# Tuning a nanobody against a PTS fructose transporter subunit

The starting design is a 125-residue nanobody, modelled against a loop, a strand and a helix of PTS fructose transporter subunit IIB from Bacillaceae. All structures and binding outcomes here are predictions, with no experiment behind them.

Target: MKQFKVLSICGSGTVTSTMVAEKVKEEMALRGISLTTNTGKPTEALSLAQTGQYDVVVHTSPLPEGDYGIPRISSISCLTGIGEEEFFDEVEETLKSLS

Starting nanobody: QVQLQESGGGLVQAGGSLRLSCAASGRTLAILTMGWFRQAPGKEREFVATIEIVLGKTYYTDSVKGRFTISRDNAKNTVYLQMNSLKPDDTAVYYCAADTEISPDYYEESGYYYWGQGTQVTVSS

This is the structural model for those sequences.
């Protein structure tokens, strides 16, 4: 069974990116998908994505343009509480498309 | 790294139909959106249509709604633009665009990082 690696990016600090990472991990587990998470800052996002260590980026803040090589999904709905179901659907289907 | 290659352009009479194809290669599993822009002579490049690769949602500029249909074949990493009821005003170079994120600015060039070379569509009266 594949365990996906998700990078959580937030500009407002480690508490917010950790909260989003845990929400994604918990909801994906309820949907039968196992993942691990790491956090980072927007300025690190491109270089971290290019390491090949992650399958997907979730982010609450705008990201620099560049050749990420992996999908990037806005996680702002985890902060607002609006549209969370649609966000989790997109994460689930994106991860399934990678397996 | 992602490469996009358009095909299917050509000369067609007004009222006719044409189907454009955009084949993606490279790290195609990273792509979350693909779409089409067009540029008529002397004009700025403008948004035509885009599709979200995973969930299949589609978006169109008003002038093509009901006439153009964007679709995808994920097994072939290819997106199509079916253009029906073509008008001389549709004459343009059509460009395929793609990105690893679905941007709120999907109607702007800045919403897409990868671009094809373009294919000419000419609609004669």
């Amino acid at each position: 069974m594949k365990q996906f690696k998700v990078l959580s990016i937030c500009g407002s600090g480690t508490v917010t990116s950790t909260m989003v990472a845990e929400k994604v991990k918990e909801e994906m587990a309820l949907r039968g998908i196992s993942l691990t998470t790491n956090t980072g800052k927007p300025t690190e996002a491109l270089s971290l994505a290019q390491t090949g260590q992650y399958d997907v980026v979730v982010h609450t803040s705008p990201l620099p343009e560049g050749d990420y090589g992996i999908p990037r999904i806005s996680s702002i709905s985890c902060l607002t509480g609006i549209g969370e179901e649609e966000f989790f659907d997109e994460v689930e289907e994106t991860l399934k498309s990678l397996s | 790294q992602v490469q996009l290659q358009e095909s299917g352009g050509g000369l067609v009479q007004a009222g006719g139909s044409l189907r454009l194809s955009c084949a993606a290669s490279g790290r195609t599993l990273a792509i979350l959106t693909m779409g089409w822009f067009r540029q008529a002579p002397g004009k700025e490049r403008e948004f035509v249509a885009t599709i979200e690769i995973v969930l299949g949602k589609t978006y169109y500029t008003d002038s093509v709604k009901g006439r153009f249909t964007i679709s995808r074949d994920n097994a072939k990493n290819t997106v199509y633009l079916q253009m029906n009821s073509l008008k001389p005003d549709d004459t343009a170079v059509y460009y395929c665009a793609a990105d690893t994120e679905i941007s709120p600015d999907y109607y702007e060039e800045s919403g897409y990082y990868y671009w094809g070379q373009g294919t000419q569509v000419t609609v004669s009266s």

Numbering runs sequentially along each chain, without an antibody scheme. The nanobody's CDR3 meets target R72, on the strand, through D99, T100 and E101. Binder Y113 and Y114 lie against the target loop around D67, which also hydrogen bonds to the backbone of binder Q1. In CDR1, R27, A30 and L32 follow the target from G69 to P71, while V54 and L55 of CDR2 reach the target helix at E90, E93 and T94.

Each trial makes a few swaps in the nanobody and is compared with the parent sequence, the best design up to that point.

1. What does T100→V + E101→Q do? Computed binding goes down sharply. In the parent sequence, T100 hydrogen bonds to target R72 and E101 forms a salt bridge with it. Valine has threonine's shape without its hydroxyl, and glutamine has glutamate's length without its charge. The variant cannot be placed reliably on the target, which suggests that shape alone is not enough beside this arginine.

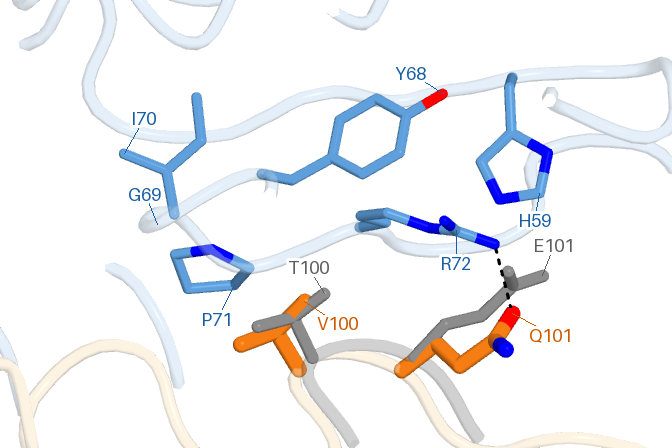
T100→V + E101→Q near target H59, I70 and R72, with old side chains in gray, new ones in orange and target residues in blue. Only one of the repeated predictions is pictured each time, with dashes for its possible hydrogen bonds; a bond that most other predictions lack is treated as absent in the text.

2. How does Y113→L + Y114→W fare? The pair is predicted to impair binding severely. Binder Y113 rests along target E65, G66 and D67, and binder Y114 hydrogen bonds to that aspartate. Leucine gives up a flat ring, while tryptophan is bulkier and lacks the hydroxyl. Either could spoil the fit to the loop, but there is no dependable model of the new contacts.

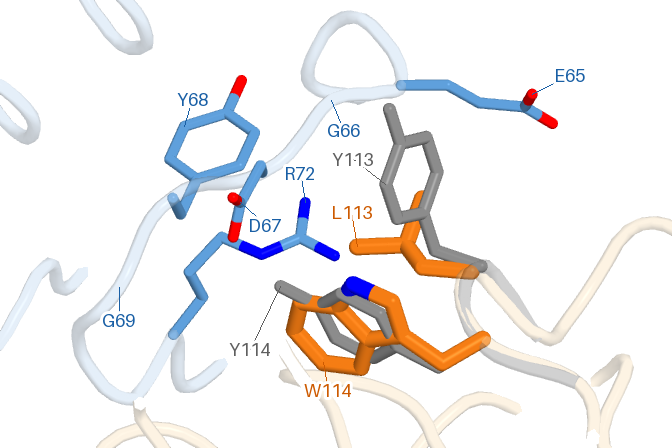
Y113→L + Y114→W overlaid on the parent's pose, beside target E65, G66 and D67.

3. What happens with L29→S + L55→F? It is computed to be strongly unfavorable. Binder L29 only grazes target P71, S97 and L98, whereas binder L55 lies against target E90 and E93. A large nonpolar ring may be a poor neighbor for those glutamates, though the variant's position is too uncertain to assign blame.

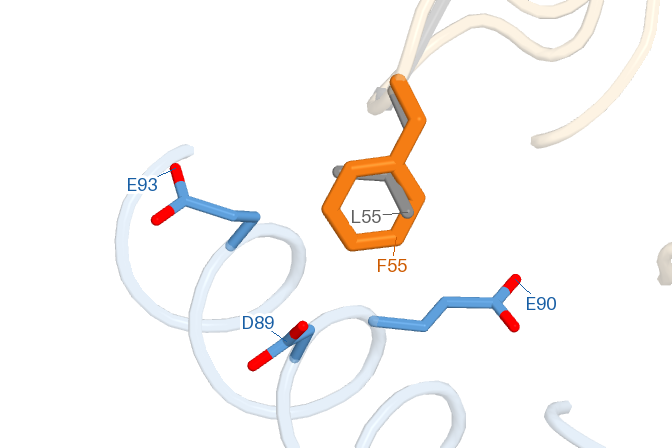
L55→F overlaid on the parent's pose, near target D89, E90 and E93.

4. Does R27→K + L32→I + Y113→R help or hurt? It is expected to hurt a great deal. Binder R27 hydrogen bonds to the backbone of target G69, binder L32 leans on target P71, and binder Y113 covers the acidic loop. Arginine might seem suited to that loop, yet no clear binding mode emerges. Losing the ring could matter, as could lysine's shorter reach or isoleucine's different branching.

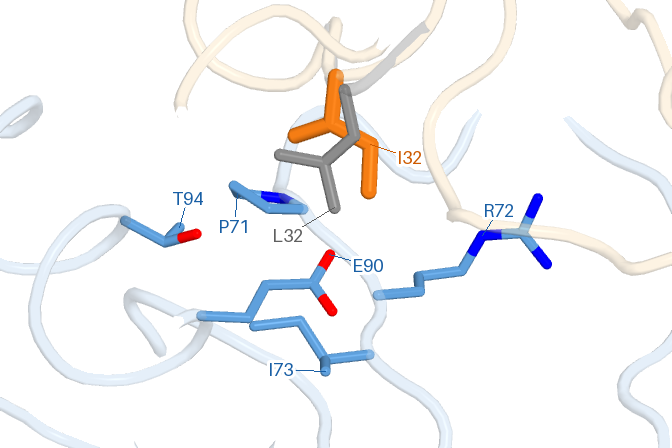
L32→I overlaid on the parent's pose, near target P71, R72 and I73.

5. What comes of L29→S + L55→K + T100→S? Computed binding goes up, and this becomes the parent sequence. Binder K55 gives up leucine's contact with target E90 but forms a salt bridge with target E93. Binder S100 keeps the hydrogen bonds to target R72 while losing contact with target I70. Binder S29 stays peripheral, and binder V54 loses touch with target T94. Since L29→S also appears in trial 3, it is not ruinous in every setting. Matching a positive charge to the acidic helix is a plausible source of the gain, though no swap is isolated.

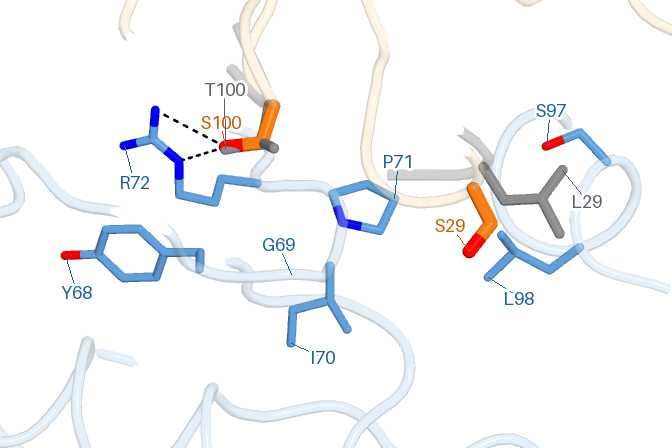
T100→S and L29→S, with target I70, P71, R72 and L98.

6. Where does D99→F + S100→G + S110→I lead? It is predicted to destabilize the complex greatly. Phenylalanine cannot replace the salt bridge from binder D99 to target R72, and glycine removes the neighboring hydroxyl while loosening the backbone. Binder S110 only skims target E65. No trustworthy placement remains, and the lost polar groups around the arginine seem the likelier cause.

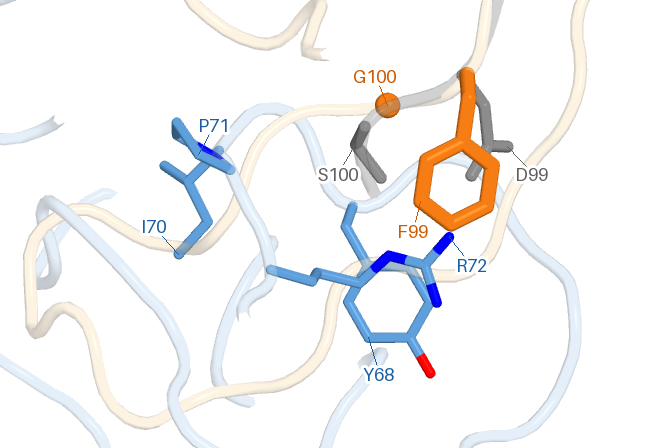
S100→G and D99→F overlaid on the parent's pose, by target Y68, I70, P71 and R72.

7. What about L32→F + S103→G + Y113→E? Computed binding goes far down. Phenylalanine may crowd target P71, where binder L32 sits, and glutamate at binder position 113 may be repelled by the acidic loop. Binder S103 has no lasting target contact, although glycine could make CDR3 floppier. These remain inferences, since the variant has no well-defined position.

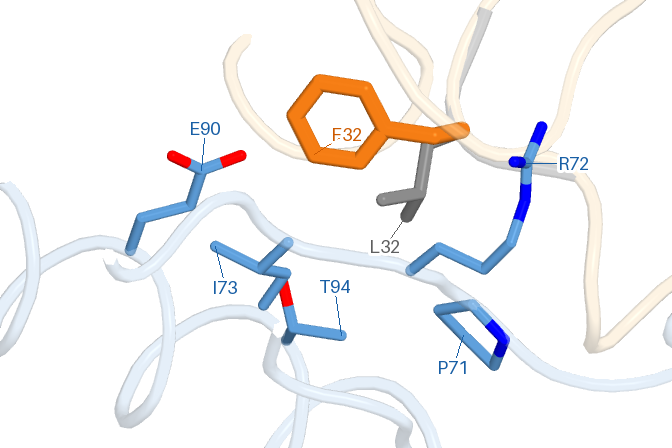
L32→F overlaid on the parent's pose, near target P71, I73 and T94.

8. How does R27→H + L32→Q compare? It is computed to be unfavorable. Binder R27 lies against target G69, which the shorter histidine hardly reaches. Binder Q32 still meets target P71, but a polar amide is probably a poorer partner than leucine for the proline ring. Binder E101 gains a contact with target H59, apparently too little to compensate.

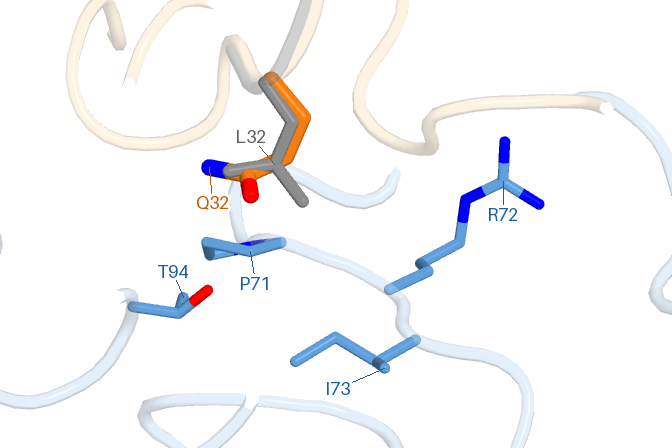
L32→Q, with target P71, R72, I73 and T94.

9. What is the effect of S29→D + A30→I? The swaps are expected to hurt badly. Binder A30 tucks against target G69 and I70, where isoleucine may not fit. Aspartate adds a charge where binder S29 brushes the nonpolar target residues P71 and L98. Either could explain why the model finds no convincing arrangement.

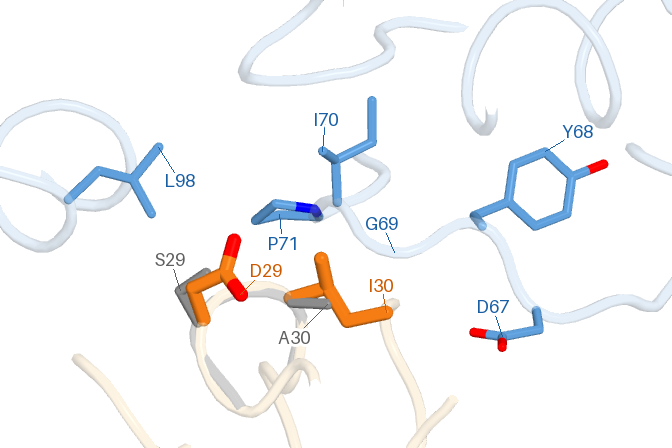
S29→D + A30→I overlaid on the parent's pose, near target G69, I70, P71 and L98.

10. Which way does S100→V + Y114→A move things? A large drop in computed binding follows. Valine again removes the hydroxyl beside target R72, and alanine strips away the ring and hydroxyl that binder Y114 presents to target D67. The new contacts cannot be read with confidence, but two polar attachments may be weakened at once.

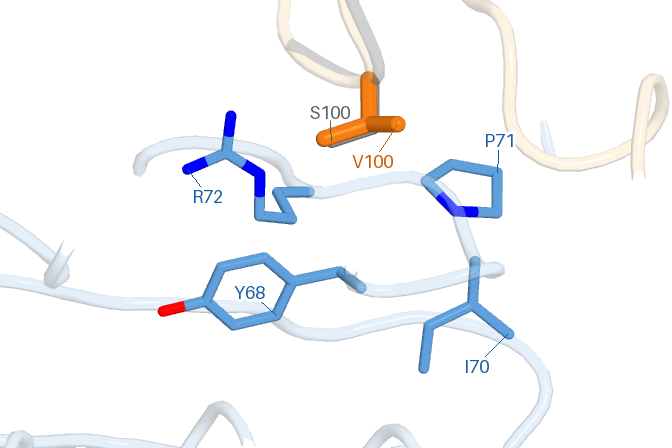
S100→V overlaid on the parent's pose, beside target I70, P71 and R72.

11. What does V54→L + P104→K bring? It is predicted to improve binding, and both swaps carry forward. Where binder V54 touches only target E93, the longer leucine reaches target T94 and S97 as well. Binder position 104 makes no persistent contact before or after. Broader coverage of the helix is the visible explanation, though replacing proline could also alter CDR3.

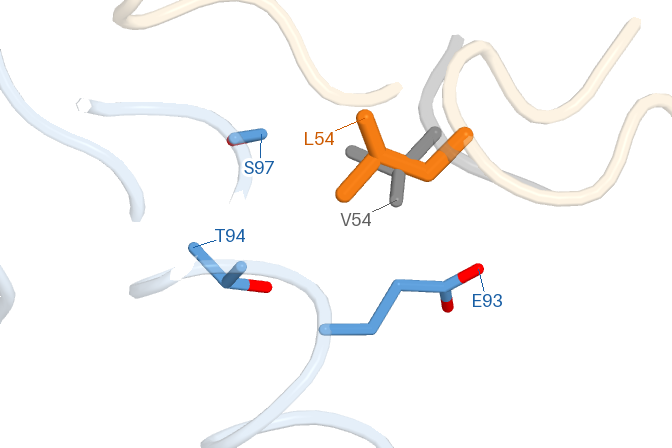
V54→L, with target E93, T94 and S97.

12. How does the design respond to I31→L + T33→I? The pair is predicted to stabilize the complex and joins the parent sequence. Neither binder position keeps contact with the target, before or after, so the contacts do not explain the gain. An indirect effect on the shape of CDR1 is possible.

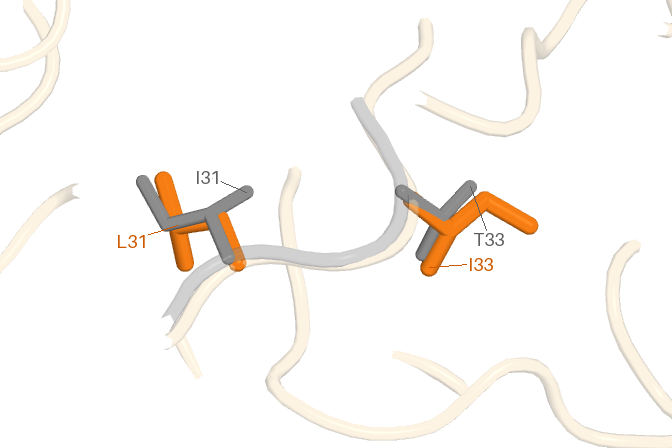
I31→L + T33→I, with no target residue near enough to draw.

13. What follows from L54→I + K55→F + K104→P? Computed binding goes down. Binder I54 keeps target E93 but loses leucine's reach to target T94 and S97. Binder F55 spreads across target D89, E90 and E93, where lysine now touches only the last, and binder E101 loses a contact with target H59. The restored proline, like the lysine it replaces, has no steady partner. The ring's extra contacts may be worth little on such an acidic surface, though the swaps cannot be separated.

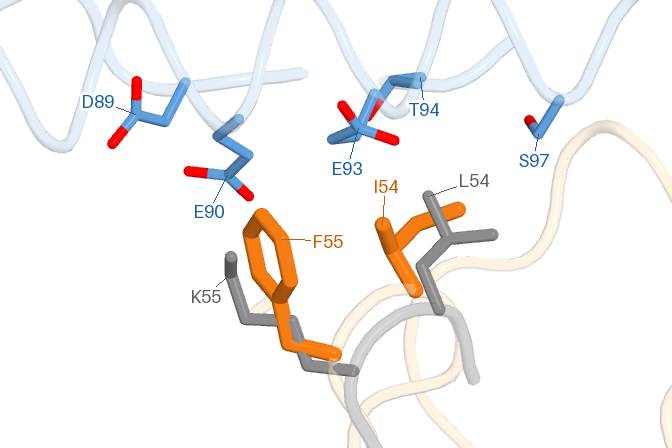
L54→I and K55→F, with target D89, E90, E93, T94 and S97.

14. Is A30→M + S100→Y favorable or unfavorable? It is computed to be highly unfavorable. Both swaps enlarge small binder residues that sit close to the target: A30 against target G69 and I70, and S100 backbone to backbone with target R72. Crowding is a reasonable guess for why no reliable complex is found.

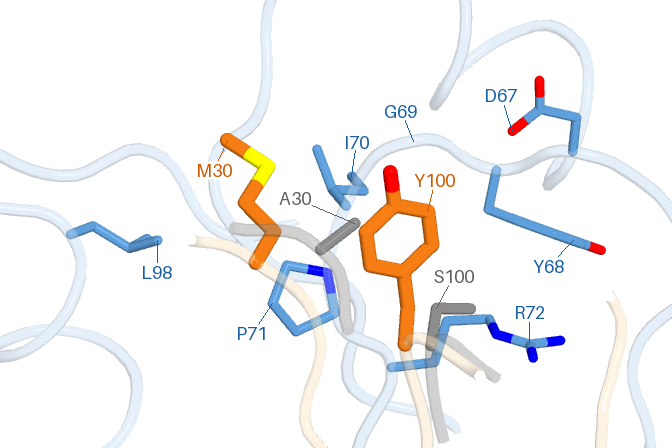
A30→M + S100→Y, near target G69, I70, P71 and R72.

15. And S100→D + Y113→F? This pair is predicted to impair binding heavily. Aspartate might be expected to attract target R72, but it cannot donate a hydrogen bond as serine can, and it sits between the binder's already negative D99 and E101. Phenylalanine drops the hydroxyl from binder Y113, which lies on target G66 and D67. With the variant's placement unresolved, either swap could be responsible.

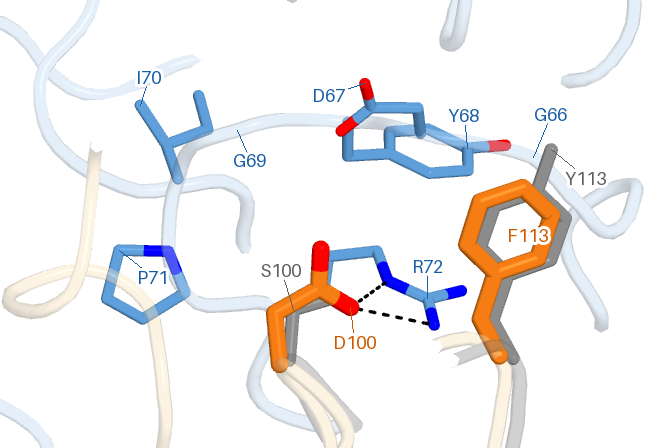
S100→D + Y113→F, with target G66, D67 and R72.

16. How does R27→N + L54→I + S110→Y turn out? It is expected to hurt severely. Asparagine may be too short to keep binder R27's hydrogen bond to the target G69 backbone, and isoleucine at binder position 54 covers less helix in trial 13. Tyrosine adds bulk where binder S110 just reaches target E65. The modelled complex is too uncertain to distinguish these effects.

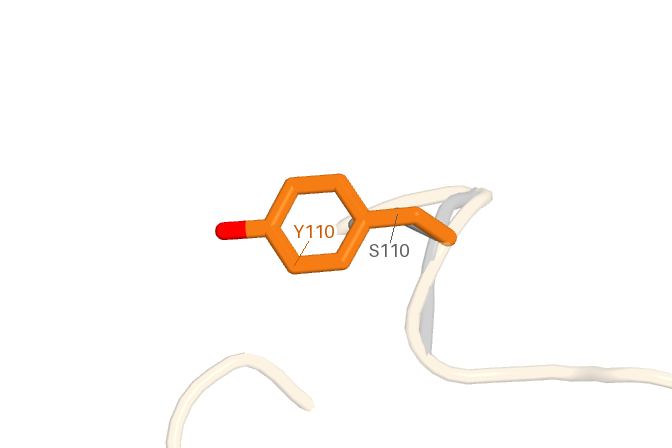
S110→Y overlaid on the parent's pose, with no target residue near enough to draw.

The best design comes from trial 12 and carries L29→S + I31→L + T33→I + V54→L + L55→K + T100→S + P104→K. Its computed binding is far better than the starting design's, and its interface is predicted with confidence.

Final nanobody: QVQLQESGGGLVQAGGSLRLSCAASGRTSALLIMGWFRQAPGKEREFVATIEILKGKTYYTDSVKGRFTISRDNAKNTVYLQMNSLKPDDTAVYYCAADSEISKDYYEESGYYYWGQGTQVTVSS

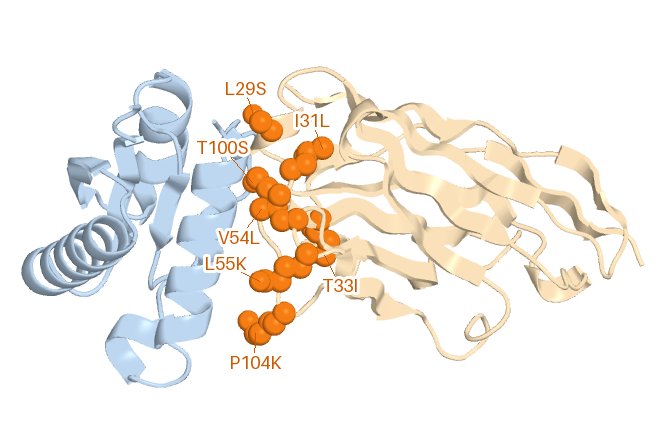
The whole final complex, with the target in pale blue, the binder in pale orange and side chains that differ from the start as orange spheres.

So what does this target want? Because the swaps always come in groups, the lessons for single positions are inferences. The predictions favor acidic side chains at binder positions 99 and 101, flanking a small hydroxyl-bearing residue at 100, all engaging target R72. Binder E101 also hydrogen bonds to target H59 in the final model. Along the target loop from G66 to P71, they favor keeping the binder's tyrosines at 113 and 114, a long arginine at 27, a small alanine at 30 and leucine at 32. At the target helix, they favor leucine at binder position 54 for reach and lysine at 55 beside target E93, although that salt bridge does not persist in the final model.

The changes to avoid, on these predictions, are removing the binder's charges or hydroxyl around target R72, adding bulk at binder positions 30 and 100, replacing the two contacting tyrosines, and setting phenylalanine against the acidic helix.